# Side chain changes in a minibinder against YodB

The surface covered by this binder was mostly helical, a stretch of aromatic and aliphatic side chains bordered by loops and charged residues. It belonged to YodB, a bacterial HTH-type transcriptional regulator. The binder, a miniprotein of 71 residues, laid its second helix across that surface, with the first and third helices making contacts alongside.

Target sequence: MPDKIPTPGSPVRGSKTGKPIMALFDLLGRSWALGVIWQLSNGPKTFRDLQSACEGVSPTVLNRRLKELKASAIVAHDGNGYHLTDTGKALFSLLQPFGPWAIDWAKTLEERDTLPDA

Starting binder sequence: SLRSELLAALREARELGPESVMLVAIKALKYKYMLKEAKGDPEEREKARAYFAEQLEEAREYFEEIRRRRQ

Backbone model:
Amino acid sequence: MPDKIPTPGSPVRGSKTGKPIMALFDLLGRSWALGVIWQLSNGPKTFRDLQSACEGVSPTVLNRRLKELKASAIVAHDGNGYHLTDTGKALFSLLQPFGPWAIDWAKTLEERDTLPDA
Amino acid sequence: SLRSELLAALREARELGPESVMLVAIKALKYKYMLKEAKGDPEEREKARAYFAEQLEEAREYFEEIRRRRQ
Repeated sequence: MPDKIPTPGSPVRGSKTGKPIMALFDLLGRSWALGVIWQLSNGPKTFRDLQSACEGVSPTVLNRRLKELKASAIVAHDGNGYHLTDTGKALFSLLQPFGPWAIDWAKTLEERDTLPDA
Repeated sequence: SLRSELLAALREARELGPESVMLVAIKALKYKYMLKEAKGDPEEREKARAYFAEQLEEAREYFEEIRRRRQ
């Protein structure tokens, strides 16, 4: 089952409409995608440095994630290594407050018996 | 149940850090969007539920890999 690079306007797994938000969710929901973005928020990294920073992720998985993130214009590569583009930096700025929100959301679900079992 | 699978994934994710919790939240948001697209159609809702269950299982396998690497 080939992993298609999710792009806005194209169907992705779990959505027939091609809505951009669904493509973004599909990309960010892949293993190590968020980890790569987070590590690169600290500055450019070579492939080897990024691999080490991502807890020794396999080169096959890391290369695939980087290819997908480059195709989505979130990451770029130059003489200093991999780095977040301006688009990637803007996305990271949105993700930073999302982390604490997600923690609070998880606590709310654990404290309330309101999540549908559907 | 799907709710219990979500809560289990969240508990495991909280032990690993905020990026892991965010990953589960993103999968849950995608599921909520799939339900909105389904509008109450029972077949489409079941597809969304099955997909989300698969996504939670994949997340927990990924979390187990991270735990192993950190040992």

All structures and effects on binding came from computer predictions, and none was measured. Each design was built from, and compared with, the best one so far, called the working design.

## R to N at position 70

Changing R to N at position 70, in the binder's third helix, reduced predicted binding. The arginine had formed a salt bridge with target E55, which the asparagine hardly reached. Binder R69 also lost its hydrogen bond to the E55 backbone, though it gained contact with target G56. A short, neutral side chain was probably a poor partner for this acidic site, and R70 stayed.

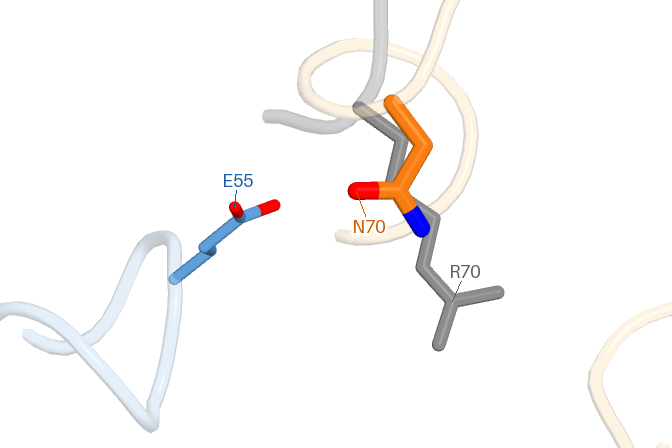
R to N at position 70 beside target E55, with the old side chain in gray, the new one in orange and target residues in blue. These views use one predicted model apiece and draw its polar contacts as dashes; only those that persist from model to model count as bonds in the text.

## M to L at position 34

Predicted binding was essentially unchanged by M to L at position 34, in the second helix. Methionine had rested against target G14, whereas leucine met target S15 and M22, apparently an even trade. The hydrogen bond from binder R69 to the target E55 backbone vanished here too, suggesting that it mattered little alone. The working design kept methionine.

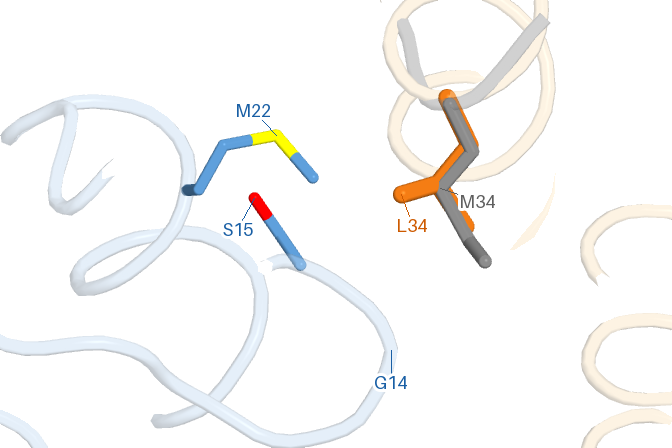
M to L at position 34, with target G14, S15 and M22.

## L to W at position 23

With L to W at position 23, in the second helix, computed binding went down. Tryptophan preserved the leucine's contacts with target G29 and L34, reached target S31 and made a hydrogen bond to the G29 backbone. Those gains did not explain the result, although the large ring may have been awkward to fit so near the target's main chain. Leucine was retained.

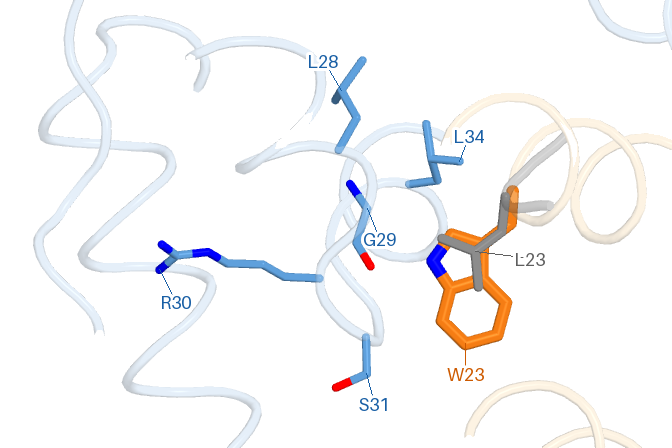
L to W at position 23, among target L28, G29, R30, S31 and L34.

## R to K at position 70

Swapping R to K at position 70 left predicted binding about where it was. Lysine lay against target E55 without forming the salt bridge, and the bridge from binder R3 to target D113 was also lost. Set beside the asparagine result, this suggested that a long, positive side chain mattered more than a particular pairing geometry. The change was not adopted.

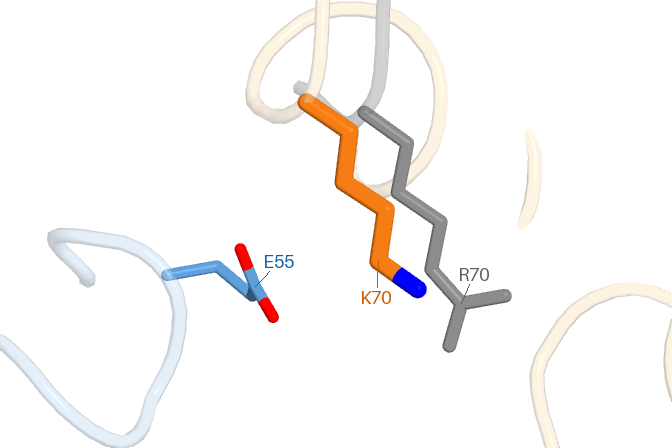
R to K at position 70, next to target E55.

## A to F at position 25

Computed binding went down after A to F at position 25, midway along the second helix. Alanine had sat against target W105, and phenylalanine touched target W101 as well. However, binder I26 lost contact with target F98, and binder R69 lost its hydrogen bond to the target E55 backbone. The ring may have disturbed the close fit of its neighbours, and alanine stayed.

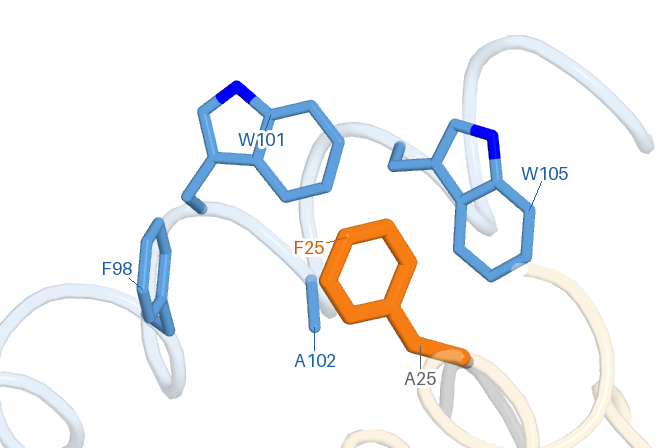
A to F at position 25, with target F98, W101, A102 and W105.

## Y to A at position 62

The design with Y to A at position 62, in the third helix, had reduced predicted binding. Tyrosine had leaned on target S31 and W32 and formed a hydrogen bond to the W32 backbone. Alanine made no lasting contact, so the likely cost was losing both a broad ring surface and a polar anchor. The working design kept tyrosine.

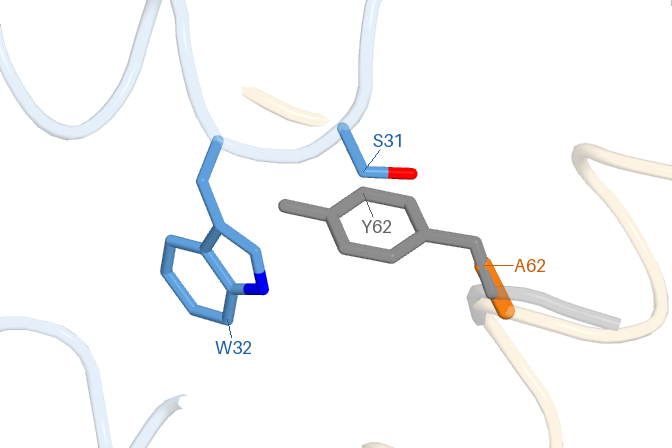
Y to A at position 62, beside target S31 and W32.

## P to E at position 18

Changing P to E at position 18, near the start of the second helix, improved predicted binding. Proline had made no consistent contact with the target, while glutamate settled against target G99. Binder M22 meanwhile lost touch with target L34. Glycine leaves room on a helix face that a side chain can cover, which may have helped, as may removing proline's backbone constraint. This became the working design.

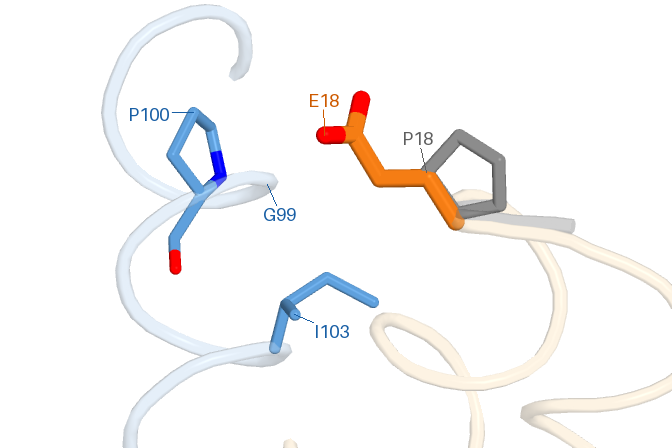
P to E at position 18, with target G99, P100 and I103.

## Y to D at position 51

Y to D at position 51, in the third helix, made little difference to predicted binding. Tyrosine had lain against target R13, but aspartate only grazed it, and binder K30 lost contact with target M22. An opposite charge near the arginine thus produced no salt bridge, perhaps because aspartate was too short. Tyrosine remained.

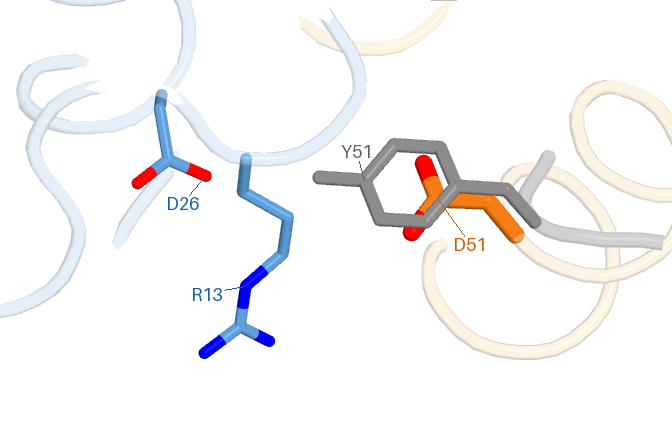
Y to D at position 51, near target R13 and D26.

## A to V at position 28

Computed binding held roughly steady with A to V at position 28, in the second helix. Both residues touched target W105. There seemed to be room for valine's extra methyl groups, but they found no new partner, and the change was set aside.

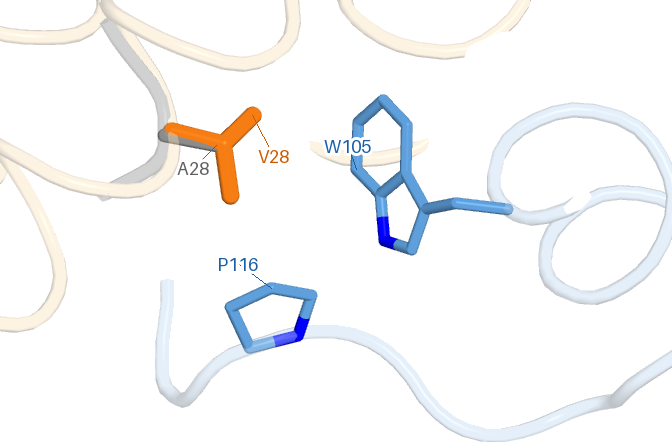
A to V at position 28, with target W105 and P116.

## L to F at position 10

In the first helix, L to F at position 10 left predicted binding practically unchanged. Phenylalanine covered target W105 and A106, just as leucine had, so either hydrophobic shape appeared to serve. Binder M22 regained target L34 and binder L29 reached target W105, without a clear benefit. Leucine was kept.

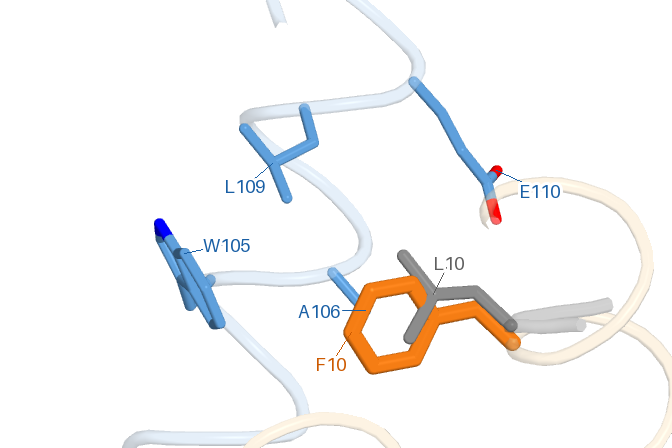
L to F at position 10, facing target W105, A106, L109 and E110.

## E to I at position 19

Computed binding went up with E to I at position 19, early in the second helix. In the working design, glutamate had touched target L34 and made a hydrogen bond to the backbone of target G35. Isoleucine gave up that bond and nestled against target L34 and W38. A compact nonpolar side chain probably suited this greasy patch better than a charge, which is costly to remove from water. I19 was carried forward with E18.

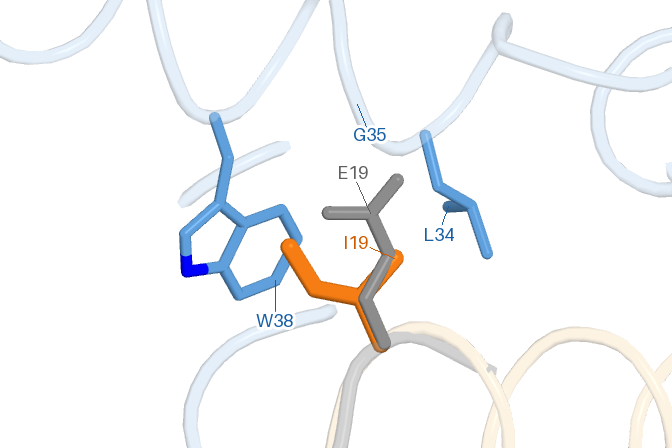
E to I at position 19, with target L34, G35 and W38.

## Y to W at position 33

Predicted binding was much the same after Y to W at position 33, in the second helix. Each ring contacted target I21, M22 and F25. Tyrosine apparently covered this hydrophobic cluster well enough that a larger ring added little, and it stayed in the working design.

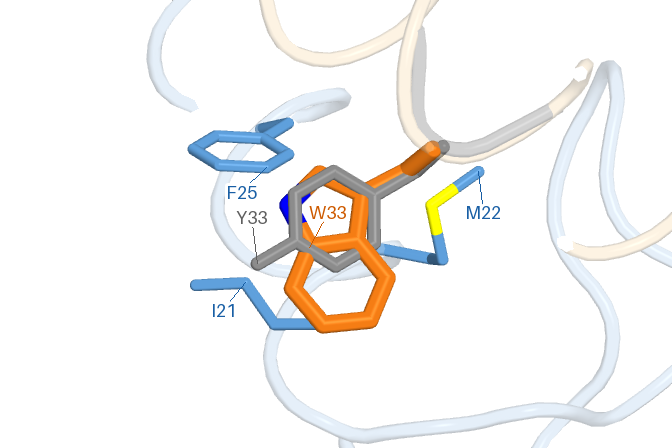
Y to W at position 33, against target I21, M22 and F25.

## S to Y at position 20

The change from S to Y at position 20, in the second helix, improved predicted binding. Serine had no stable partner on the target, and tyrosine only brushed target E55. Elsewhere, binder R69 gained contact with target W32, binder I19 lost target L34, and binder R14 no longer sat against the similarly charged target K107. The benefit may have come indirectly from such shifts, since the tyrosine's own contact hardly explained it. Y20 joined the working design.

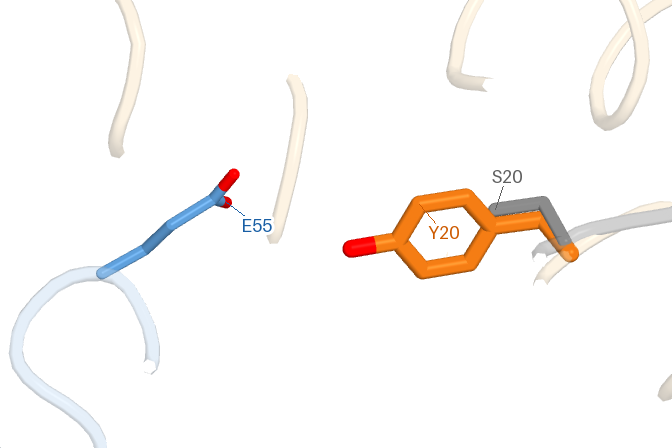
S to Y at position 20, near target E55.

## E to T at position 18

With E to T at position 18, computed binding stayed about level. Glutamate by then touched target G99 and I103, while threonine kept only G99. Neither the negative charge nor the longer reach seemed essential, but with no gain from the change, E18 was retained.

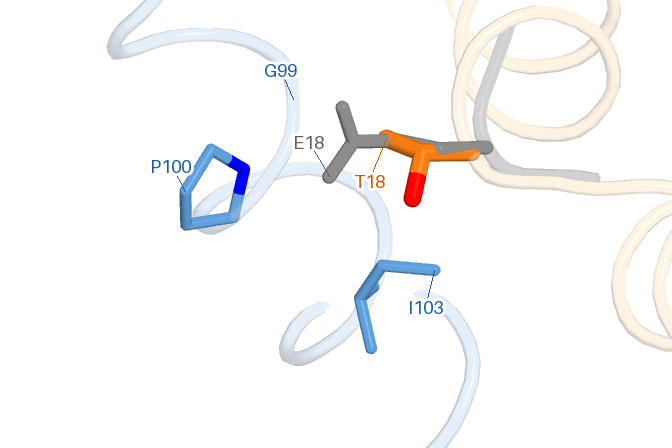
E to T at position 18, with target G99, P100 and I103.

## A to W at position 25

Predicted binding was reduced by A to W at position 25. Tryptophan added target W101 to the alanine's contacts with target F98 and W105, and binder I66 reached target E55. Yet binder I26 and L29 both lost target F98, and binder L7 lost target D113. As with phenylalanine, a bulky ring seemed to gain its own contacts at its neighbours' expense. Alanine stayed.

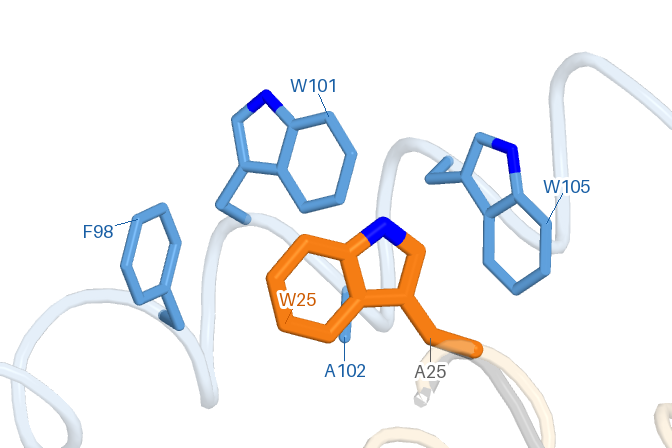
A to W at position 25, among target F98, W101, A102 and W105.

## E to N at position 18

Changing E to N at position 18 had no clear effect on predicted binding. Asparagine held on to target I103 and let go of target G99, the reverse of threonine. Since glutamate, threonine and asparagine fared alike, the earlier gain may have owed more to replacing proline than to any particular contact. The working design kept glutamate.

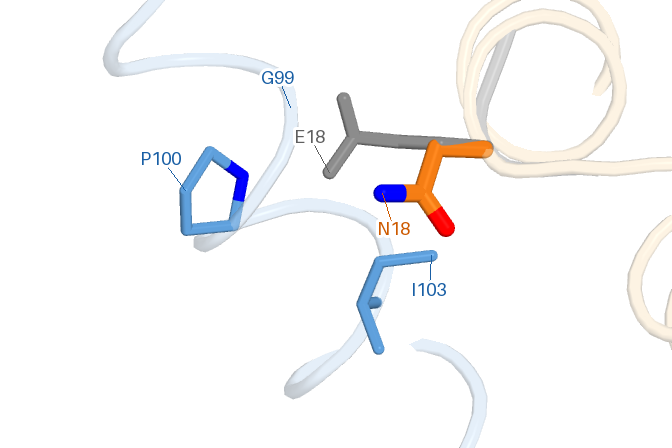
E to N at position 18, beside target G99, P100 and I103.

## Y to F at position 51

The design with Y to F at position 51 showed virtually unchanged predicted binding. Phenylalanine lay against target R13 as tyrosine had, so the hydroxyl appeared dispensable. Together with the aspartate result, this pointed to a tolerant position. The change was not kept.

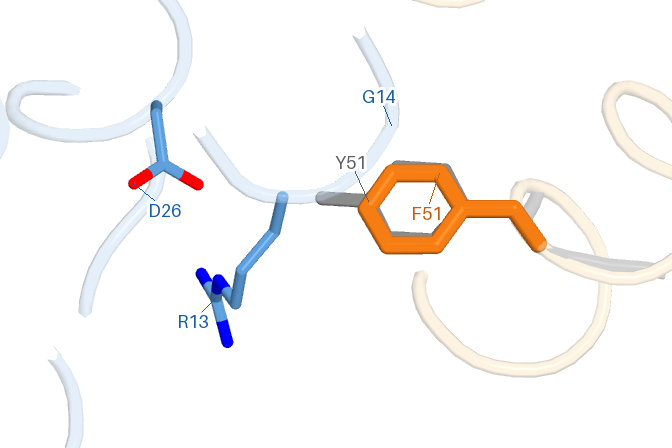
Y to F at position 51, with target R13, G14 and D26.

## I to Y at position 19

Computed binding went down sharply with I to Y at position 19. Isoleucine had been touching target W38, and tyrosine spread across target L34, G35 and W38. Binder Y20 gained a hydrogen bond to target E55, while binder R69 lost target W32. These contacts did not account for so large a drop, though the long ring and its polar hydroxyl may have fitted poorly where isoleucine sat comfortably. I19 remained.

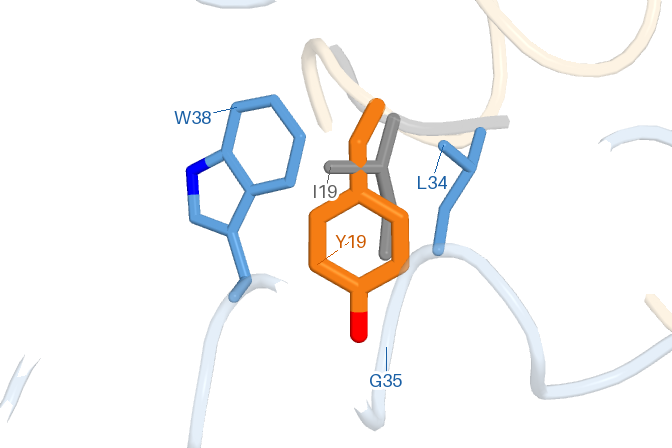
I to Y at position 19, against target L34, G35 and W38.

## The final design

The best design overall combined P to E at position 18, E to I at position 19 and S to Y at position 20, all near the start of the second helix. Its predicted binding was greatly improved over the starting design, and its interface was modelled with confidence.

Final binder sequence: SLRSELLAALREARELGEIYVMLVAIKALKYKYMLKEAKGDPEEREKARAYFAEQLEEAREYFEEIRRRRQ

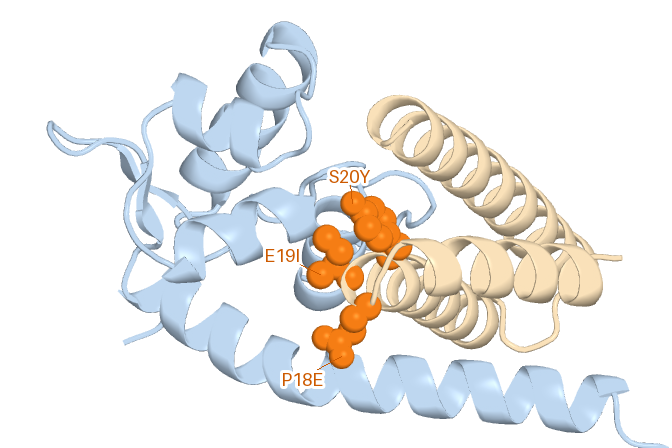
The whole final complex, with the target in pale blue, the binder in pale orange and the side chains that differ from the start as orange spheres.

## What YodB wants from a binder

The predictions favored a closely fitting hydrophobic face on the second helix. Binder V21, M22, I26, L29 and Y33 together covered a surface that included target F25, W38, F98 and I103, while binder L7 and L10 extended the coverage to target L109 and W105. Around this core, binder R3, R14, K30 and R70 formed salt bridges with target D113, E110, D26 and E55, respectively. Most of these binder positions were never varied, so their roles were inferred from the modelled structure.

Among the positions tested, the predictions favored a compact nonpolar residue at 19, leucine over tryptophan at 23, a small residue at 25, tyrosine over alanine at 62 and a long, positive side chain at 70. They also favored tyrosine over serine at 20, for unclear reasons, and a polar replacement for proline at 18. Positions 10, 28, 33, 34 and 51 accepted the alternatives tried without benefit.

The changes to avoid, by these predictions, were cutting back the side chains at 62 and 70 and placing large aromatic rings at 19, 23 or 25. Those rings all touched more of the target than the residues they replaced, yet each reduced predicted binding.